# Mutations in a nanobody directed at a conjugal transfer protein from Bacillota

The nanobody covers a mostly helical surface of the target, a conjugal transfer protein from Bacillota, where acidic side chains flank an aromatic patch. All structures and binding effects described here are computed, and none comes from experiment.

Target sequence: MTKTASNGTVDSDTVQEVTEFLETFFTFYPTAPDKELAYYVKDNALPPIRRNYIFSELINPVFQKSGHQLQVWISVKYRDETTKGEQISQYVLTLEKDMNWMIVQ

Starting nanobody: DVQLVESGGGVVQPGGSLRLSCVASGYTFRYYPMGWYRQAPGKEREKVAHISITGTTNYADSAKGRFTISRDESKNTVYLQMNSLRPEDTAAYYCRANDGRTRKDYWGQGTLVTVSS

Structure prediction before any mutation:
Amino acid sequence: MTKTASNGTVDSDTVQEVTEFLETFFTFYPTAPDKELAYYVKDNALPPIRRNYIFSELINPVFQKSGHQLQVWISVKYRDETTKGEQISQYVLTLEKDMNWMIVQ
Amino acid sequence: DVQLVESGGGVVQPGGSLRLSCVASGYTFRYYPMGWYRQAPGKEREKVAHISITGTTNYADSAKGRFTISRDESKNTVYLQMNSLRPEDTAAYYCRANDGRTRKDYWGQGTLVTVSS
């Protein structure tokens, strides 16, 4: 199970749901074409990276509720298939849930 | 297209066990979060068990401790091991896969489980 942290203002069901959303997203994100990325990201809020990375894990996610939105600070560990080394990238994301969770910033 | 085919349902006495299988075809299921749902006559469909794209599992309260979801990526198959079955577990059981690329849901046709004395 991916380890997660909360600021105490976000319930555990939401943390679980968002953690699964982010794991799924970051599995596809490194290679996603624009049309697939659009299912997760609004208005080009997060640009495509188009790297030969394999998602490994989310590291120390922190969640903070902000009105109808959820801010997430996370590090994402990838395996770089070109170098066979580790890549850790840091993200600050704003999420909204309408029907599905979306990255809006 | 992705197709899901469930099997392993049947009639069993209370306290018995069944193992359901869901075989996915048409695409590699390592890209799909998957789950088992059930629907008893006259009731709404409810989640039973879920396995995330990374293998993390979740269970409905009614299933915890009795049911186990697992998958075998080499066979494109997701299993639901059901132990200590009760009459209230009687339902049609459906496999669900969510395509992580398009977020589209795929459902199997269901397999019937009947638990009766």
């Amino acid at each position: 199970m991916t380890k997660t942290a909360s600021n105490g203002t976000v319930d555990s069901d939401t943390v679980q749901e968002v953690t699964e959303f982010l794991e799924t997203f970051f599995t596809f994100y490194p290679t996603a074409p624009d049309k697939e990325l659009a299912y997760y990201v609004k208005d080009n809020a997060l640009p495509p990276i188009r790297r030969n990375y394999i998602f490994s894990e989310l590291i120390n996610p922190v969640f903070q509720k902000s009105g109808h939105q959820l801010q997430v600070w996370i590090s994402v560990k990838y395996r770089d298939e070109t170098t066979k080394g580790e890549q850790i990238s840091q993200y600050v994301l704003t999420l909204e849930k309408d029907m599905n969770w979306m990255i809006v910033q | 297209d992705v197709q899901l085919v469930e099997s392993g349902g049947g009639v069993v006495q209370p306290g018995g066990s069944l193992r359901l299988s869901c075989v996915a075809s048409g695409y590699t299921f390592r890209y799909y979060p998957m789950g088992w749902y059930r629907q008893a006559p006259g009731k709404e469909r409810e989640k039973v068990a879920h396995i995330s794209i990374t293998g993390t599992t979740n269970y409905a309260d009614s299933a915890k401790g009795r049911f186990t979801i697992s998958r075998d990526e080499s066979k494109n198959t997701v299993y639901l091991q059901m132990n200590s079955l009760r009459p209230e577990d009687t339902a049609a059981y459906y496999c669900r896969a969510n395509d992580g690329r398009t977020r589209k849901d795929y459902w199997g046709q269901g397999t019937l489980v009947t638990v009766s004395s």

Numbering is sequential along each chain, with no antibody scheme. Initially, binder CDR1 touches target F28, CDR2 lies along target Q16, E20, E23, T24, T27, F28 and F55, and CDR3 meets target F21, F28, E36, Y39, Y40, N100 and W101. Each round mutates the binder and is compared with the reference, the best design up to that point.

## Round 1: R103->G

R103 in CDR3 rests against target F21, Y39, Y40 and N100 and hydrogen-bonds to the backbone of Y39 and W101. With glycine here, the nanobody is predicted to bind worse. The model cannot place it reliably, probably because removing the side chain sacrifices both packing and hydrogen bonds.

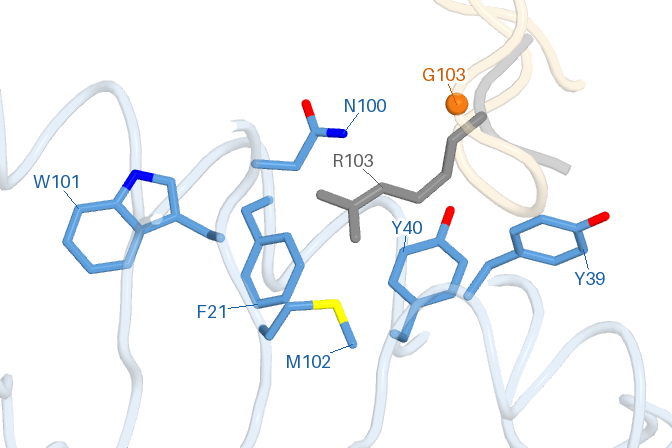
R103->G laid onto the reference pose near target F21, Y39, Y40 and W101, with the old side chain gray, the new residue orange and target residues blue. These views use one predicted model apiece and draw its polar contacts as dashes; some don't hold up in repeat predictions, and the text doesn't count them.

## Round 2: Y31->K, S52->L, G100->F

Y31 (CDR1) contacts target F28, S52 (CDR2) contacts target E20, and the G100 backbone (CDR3) hydrogen-bonds to target Y40. The variant is expected to be a weaker binder. Its pose is uncertain; enlarging two small residues may crowd the interface, but no mutation is isolated.

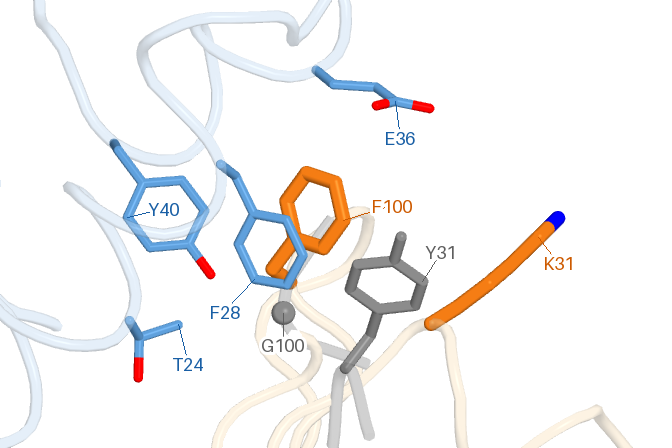
G100->F and Y31->K with target T24, F28, E36 and Y40.

## Round 3: Y31->D, T54->V, K104->R

Y31 lies against target F28, T54 (CDR2) contacts target E23 and F55 and hydrogen-bonds to E23, and K104 (CDR3) has no lasting target contact. This combination is predicted to bind better and becomes the reference. D31 only grazes F28, V54 keeps the packing without the hydrogen bond, and R104 stays clear of the target. Binder S52 loses its packing against target E20. Valine may suit the F55 ring, but the contacts do not clearly explain the gain.

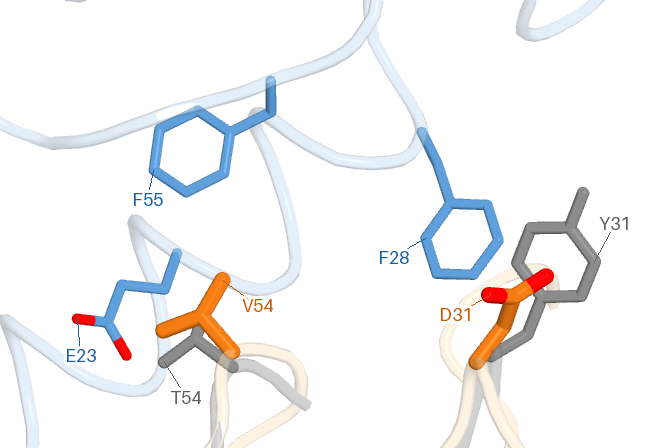
T54->V and Y31->D with target E23, F28 and F55.

## Round 4: G100->S, T102->V, R103->H

In CDR3, G100 bonds to target Y40, T102 touches target Y39, and R103 sits among the target's aromatic rings. By the model, the variant is far less likely to bind, and it has no dependable pose. Histidine lacks arginine's reach, though any of the three mutations could contribute.

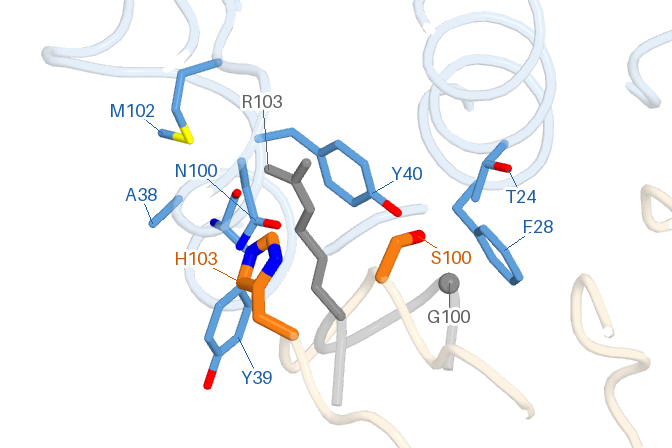
R103->H and G100->S overlaid on the reference pose, with target F28, Y39, Y40 and N100.

## Round 5: N58->D

N58 in CDR2 touches target Q16 and, in this reference, hydrogen-bonds to target E20. Aspartate yields a much weaker expected binder, with no settled pose. It probably repels E20, replacing a hydrogen-bond donor with a negative charge.

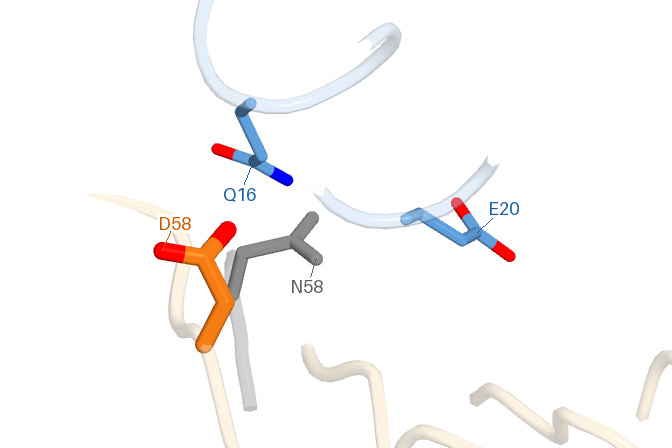
N58->D with target Q16 and E20.

## Round 6: G100->E

G100 reaches target Y40 through a backbone hydrogen bond. The glutamate variant is predicted to bind far worse, and its placement is uncertain. The loop may have no room for a side chain, or may need a conformation that glycine permits.

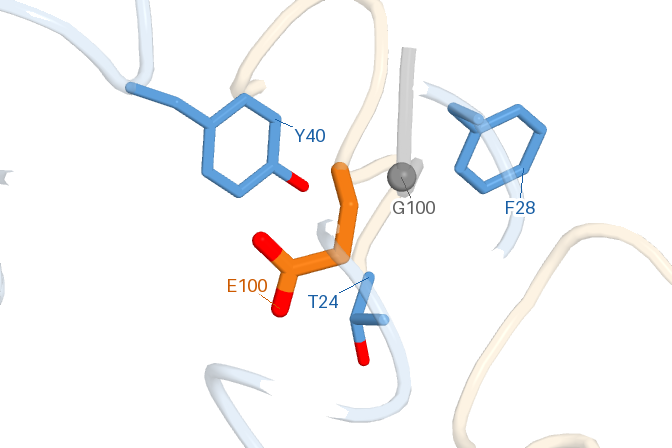
G100->E overlaid on the reference pose, with target T24, F28 and Y40.

## Round 7: T56->N, R101->V, T102->H

T56 (CDR2) brushes target E23. In CDR3, R101 contacts target F28 and forms a salt bridge with target E36, while T102 touches target Y39. The model finds this variant much less likely to bind and offers no reliable pose. Valine cannot form the salt bridge, which is one possible cause.

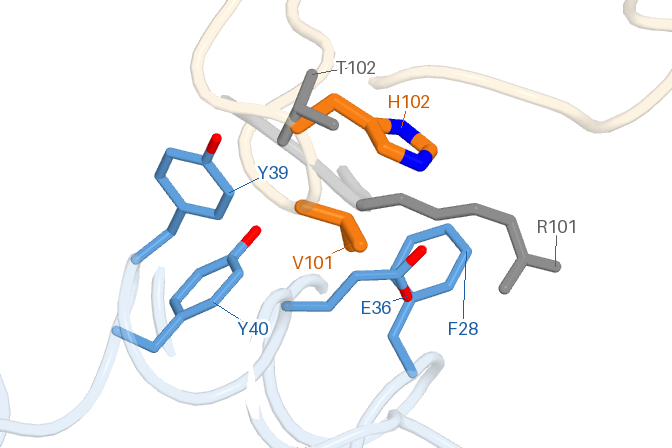
R101->V and T102->H overlaid on the reference pose, with target F28, E36, Y39 and Y40.

## Round 8: R103->K

R103 packs among target F21, Y39, Y40 and N100 while making its hydrogen bonds to the target backbone. With lysine, the design is expected to be a far weaker binder, and no clear pose emerges. Positive charge alone appears insufficient: the site probably needs arginine's flat guanidinium group and its several hydrogen-bond donors.

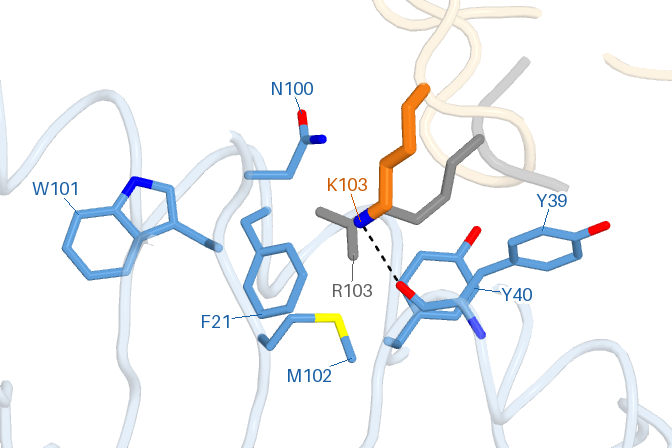
R103->K with target F21, Y39, Y40, N100 and W101.

## Round 9: P33->A, V54->L, N98->T

P33 (CDR1) touches target T24, V54 lies against target E23 and F55, and N98 (CDR3) makes no persistent target contact. The variant is predicted to bind far better, and all three mutations are carried forward. A33 just reaches target E20, L54 retains both partners, and T98 remains out of contact. Binder S52 and I53 gain packing against target E20 and T24 respectively, while hydrogen bonds from S52 to target E23 and from N58 to target E20 disappear. CDR2 may be settling into a better fit, although the credit cannot be divided.

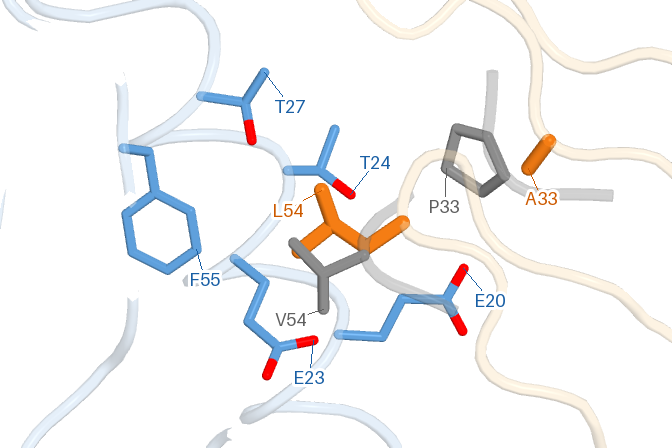
V54->L and P33->A with target E20, E23, T24 and F55.

## Round 10: I53->Y

I53 in CDR2 nestles against target T24, T27 and F28. Tyrosine makes binding far less likely, by the model, and leaves the pose unresolved. Its rigid ring is probably too large for this spot on the helix.

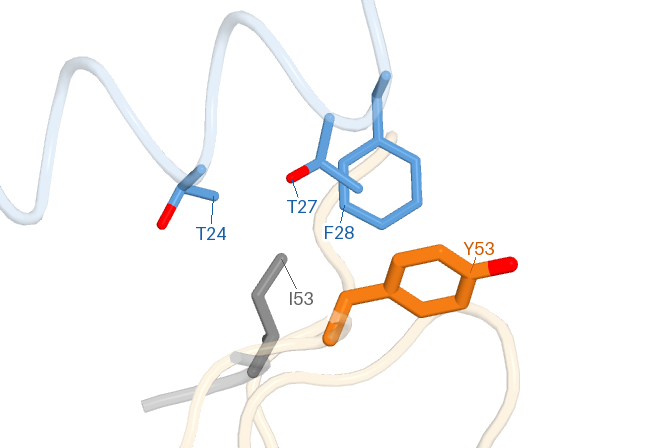
I53->Y with target T24, T27 and F28.

## Round 11: A33->S, H50->F, N58->L

A33 grazes target E20, H50 (CDR2) contacts and hydrogen-bonds to E20, and N58 lightly touches target Q16. A much weaker binder is expected, and the model cannot position it with confidence. Phenylalanine and leucine may leave E20 short of polar partners, though neither is tested alone.

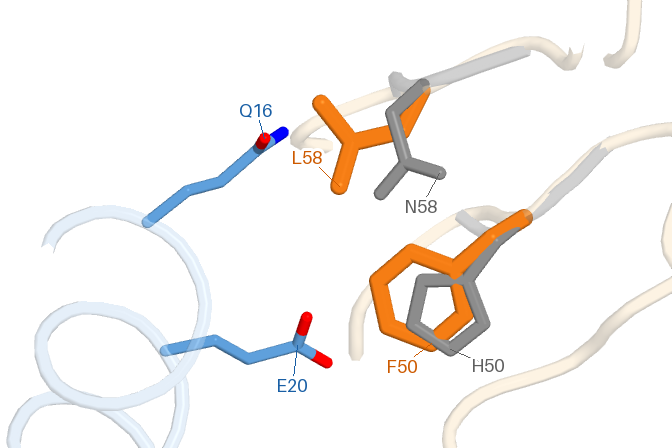
N58->L and H50->F overlaid on the reference pose, with target Q16 and E20.

## Round 12: T56->K

T56 makes only glancing contact with target E23. The lysine variant is predicted to bind better and replaces the reference. K56 forms a salt bridge with E23, suggesting that a longer, positive side chain engages a carboxylate that threonine hardly reaches.

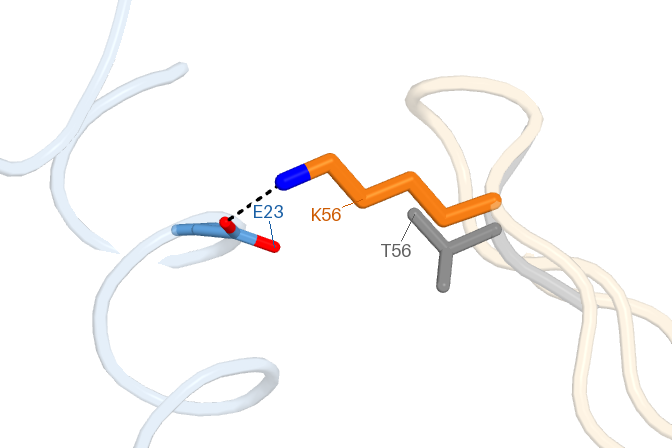
T56->K with target E23.

## Round 13: G100->L

The only contact of G100 is its backbone bond to target Y40. With leucine, the nanobody is predicted to bind far worse. L100 keeps that bond and adds packing against target T24 and F28, but binder H50, I53 and N58 lose their packing against target E20, T24 and Q16 respectively. The side chain may wedge CDR2 away, consistent with the predicted cost of glutamate here.

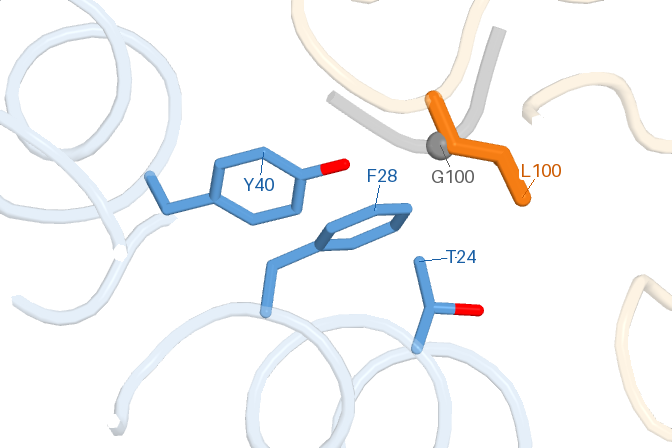
G100->L with target T24, F28 and Y40.

## Round 14: S52->G, L54->M, R103->K

S52 touches target E20, L54 contacts target E23 and F55, and R103 occupies its site beside target Y39 and Y40. This set is far less likely to bind, by the model, and gives no trustworthy pose. R103->K could suffice to explain it, as in round 8, so little is learned about the other two.

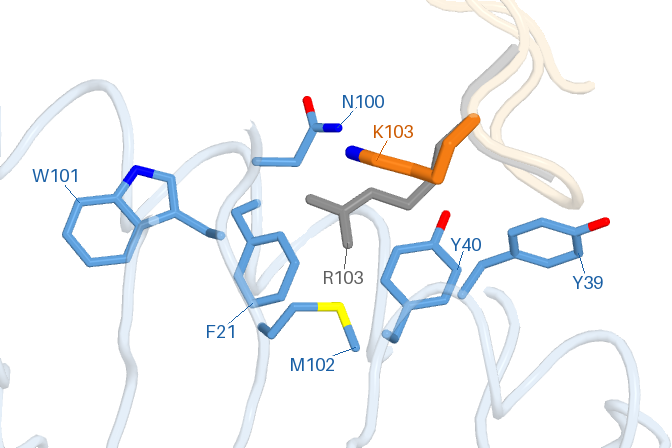
R103->K with target F21, Y39, Y40, N100 and W101.

## Round 15: R101->I

R101 lies against target F28 and E36 and forms a salt bridge with E36. The isoleucine variant is expected to be a weaker binder. I101 still touches both residues, which points to the missing charge pair as the likely cost.

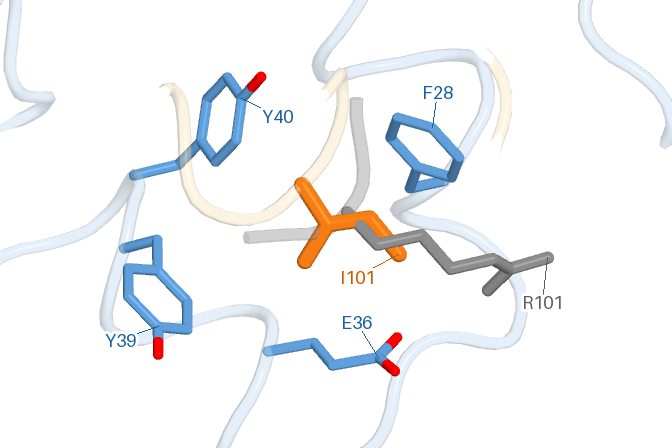
R101->I with target F28, E36, Y39 and Y40.

## Round 16: D31->F, I53->L, K56->T

D31 touches target F28, I53 contacts target T24, T27 and F28, and K56 pairs with target E23. Together these mutations are predicted to bind worse. F31 and L53 keep the same partners, whereas T56 touches target M1 in place of the E23 salt bridge. Binder R101 also loses its salt bridge with target E36. These two losses plausibly account for the decline.

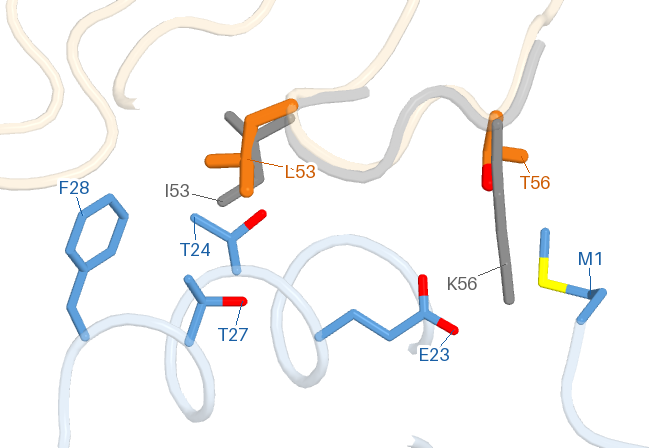
I53->L and K56->T with target M1, E23, T24, T27 and F28.

## Final design and the target's preferences

The best design is that of round 12, carrying Y31->D, P33->A, T54->L, T56->K, N98->T and K104->R. It has a confidently modelled interface and is predicted to bind far better than the starting nanobody.

Final nanobody: DVQLVESGGGVVQPGGSLRLSCVASGYTFRDYAMGWYRQAPGKEREKVAHISILGKTNYADSAKGRFTISRDESKNTVYLQMNSLRPEDTAAYYCRATDGRTRRDYWGQGTLVTVSS

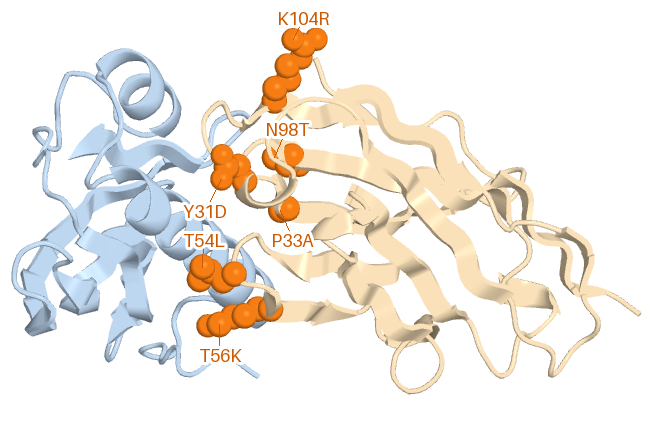
The final complex, with the target pale blue, the binder pale orange and side chains that differ from the start as orange spheres.

In CDR3, the predictions favor arginine at 103 to pack among target F21, Y39 and Y40 and bond to the target backbone, glycine at 100 beside target Y40, and a positive side chain at 101 for target E36. In CDR2, they favor compact aliphatic packing at 53 against target T24, T27 and F28, and lysine at 56 for target E23. Leucine at 54 beside target F55 and polar H50 and S52 beside target E20 also feature, although their individual effects are not isolated.

The predictions argue against a negative charge at binder position 58, a bulky ring at 53, added side chains at 100, replacement of R103 even by lysine, and loss of either salt bridge.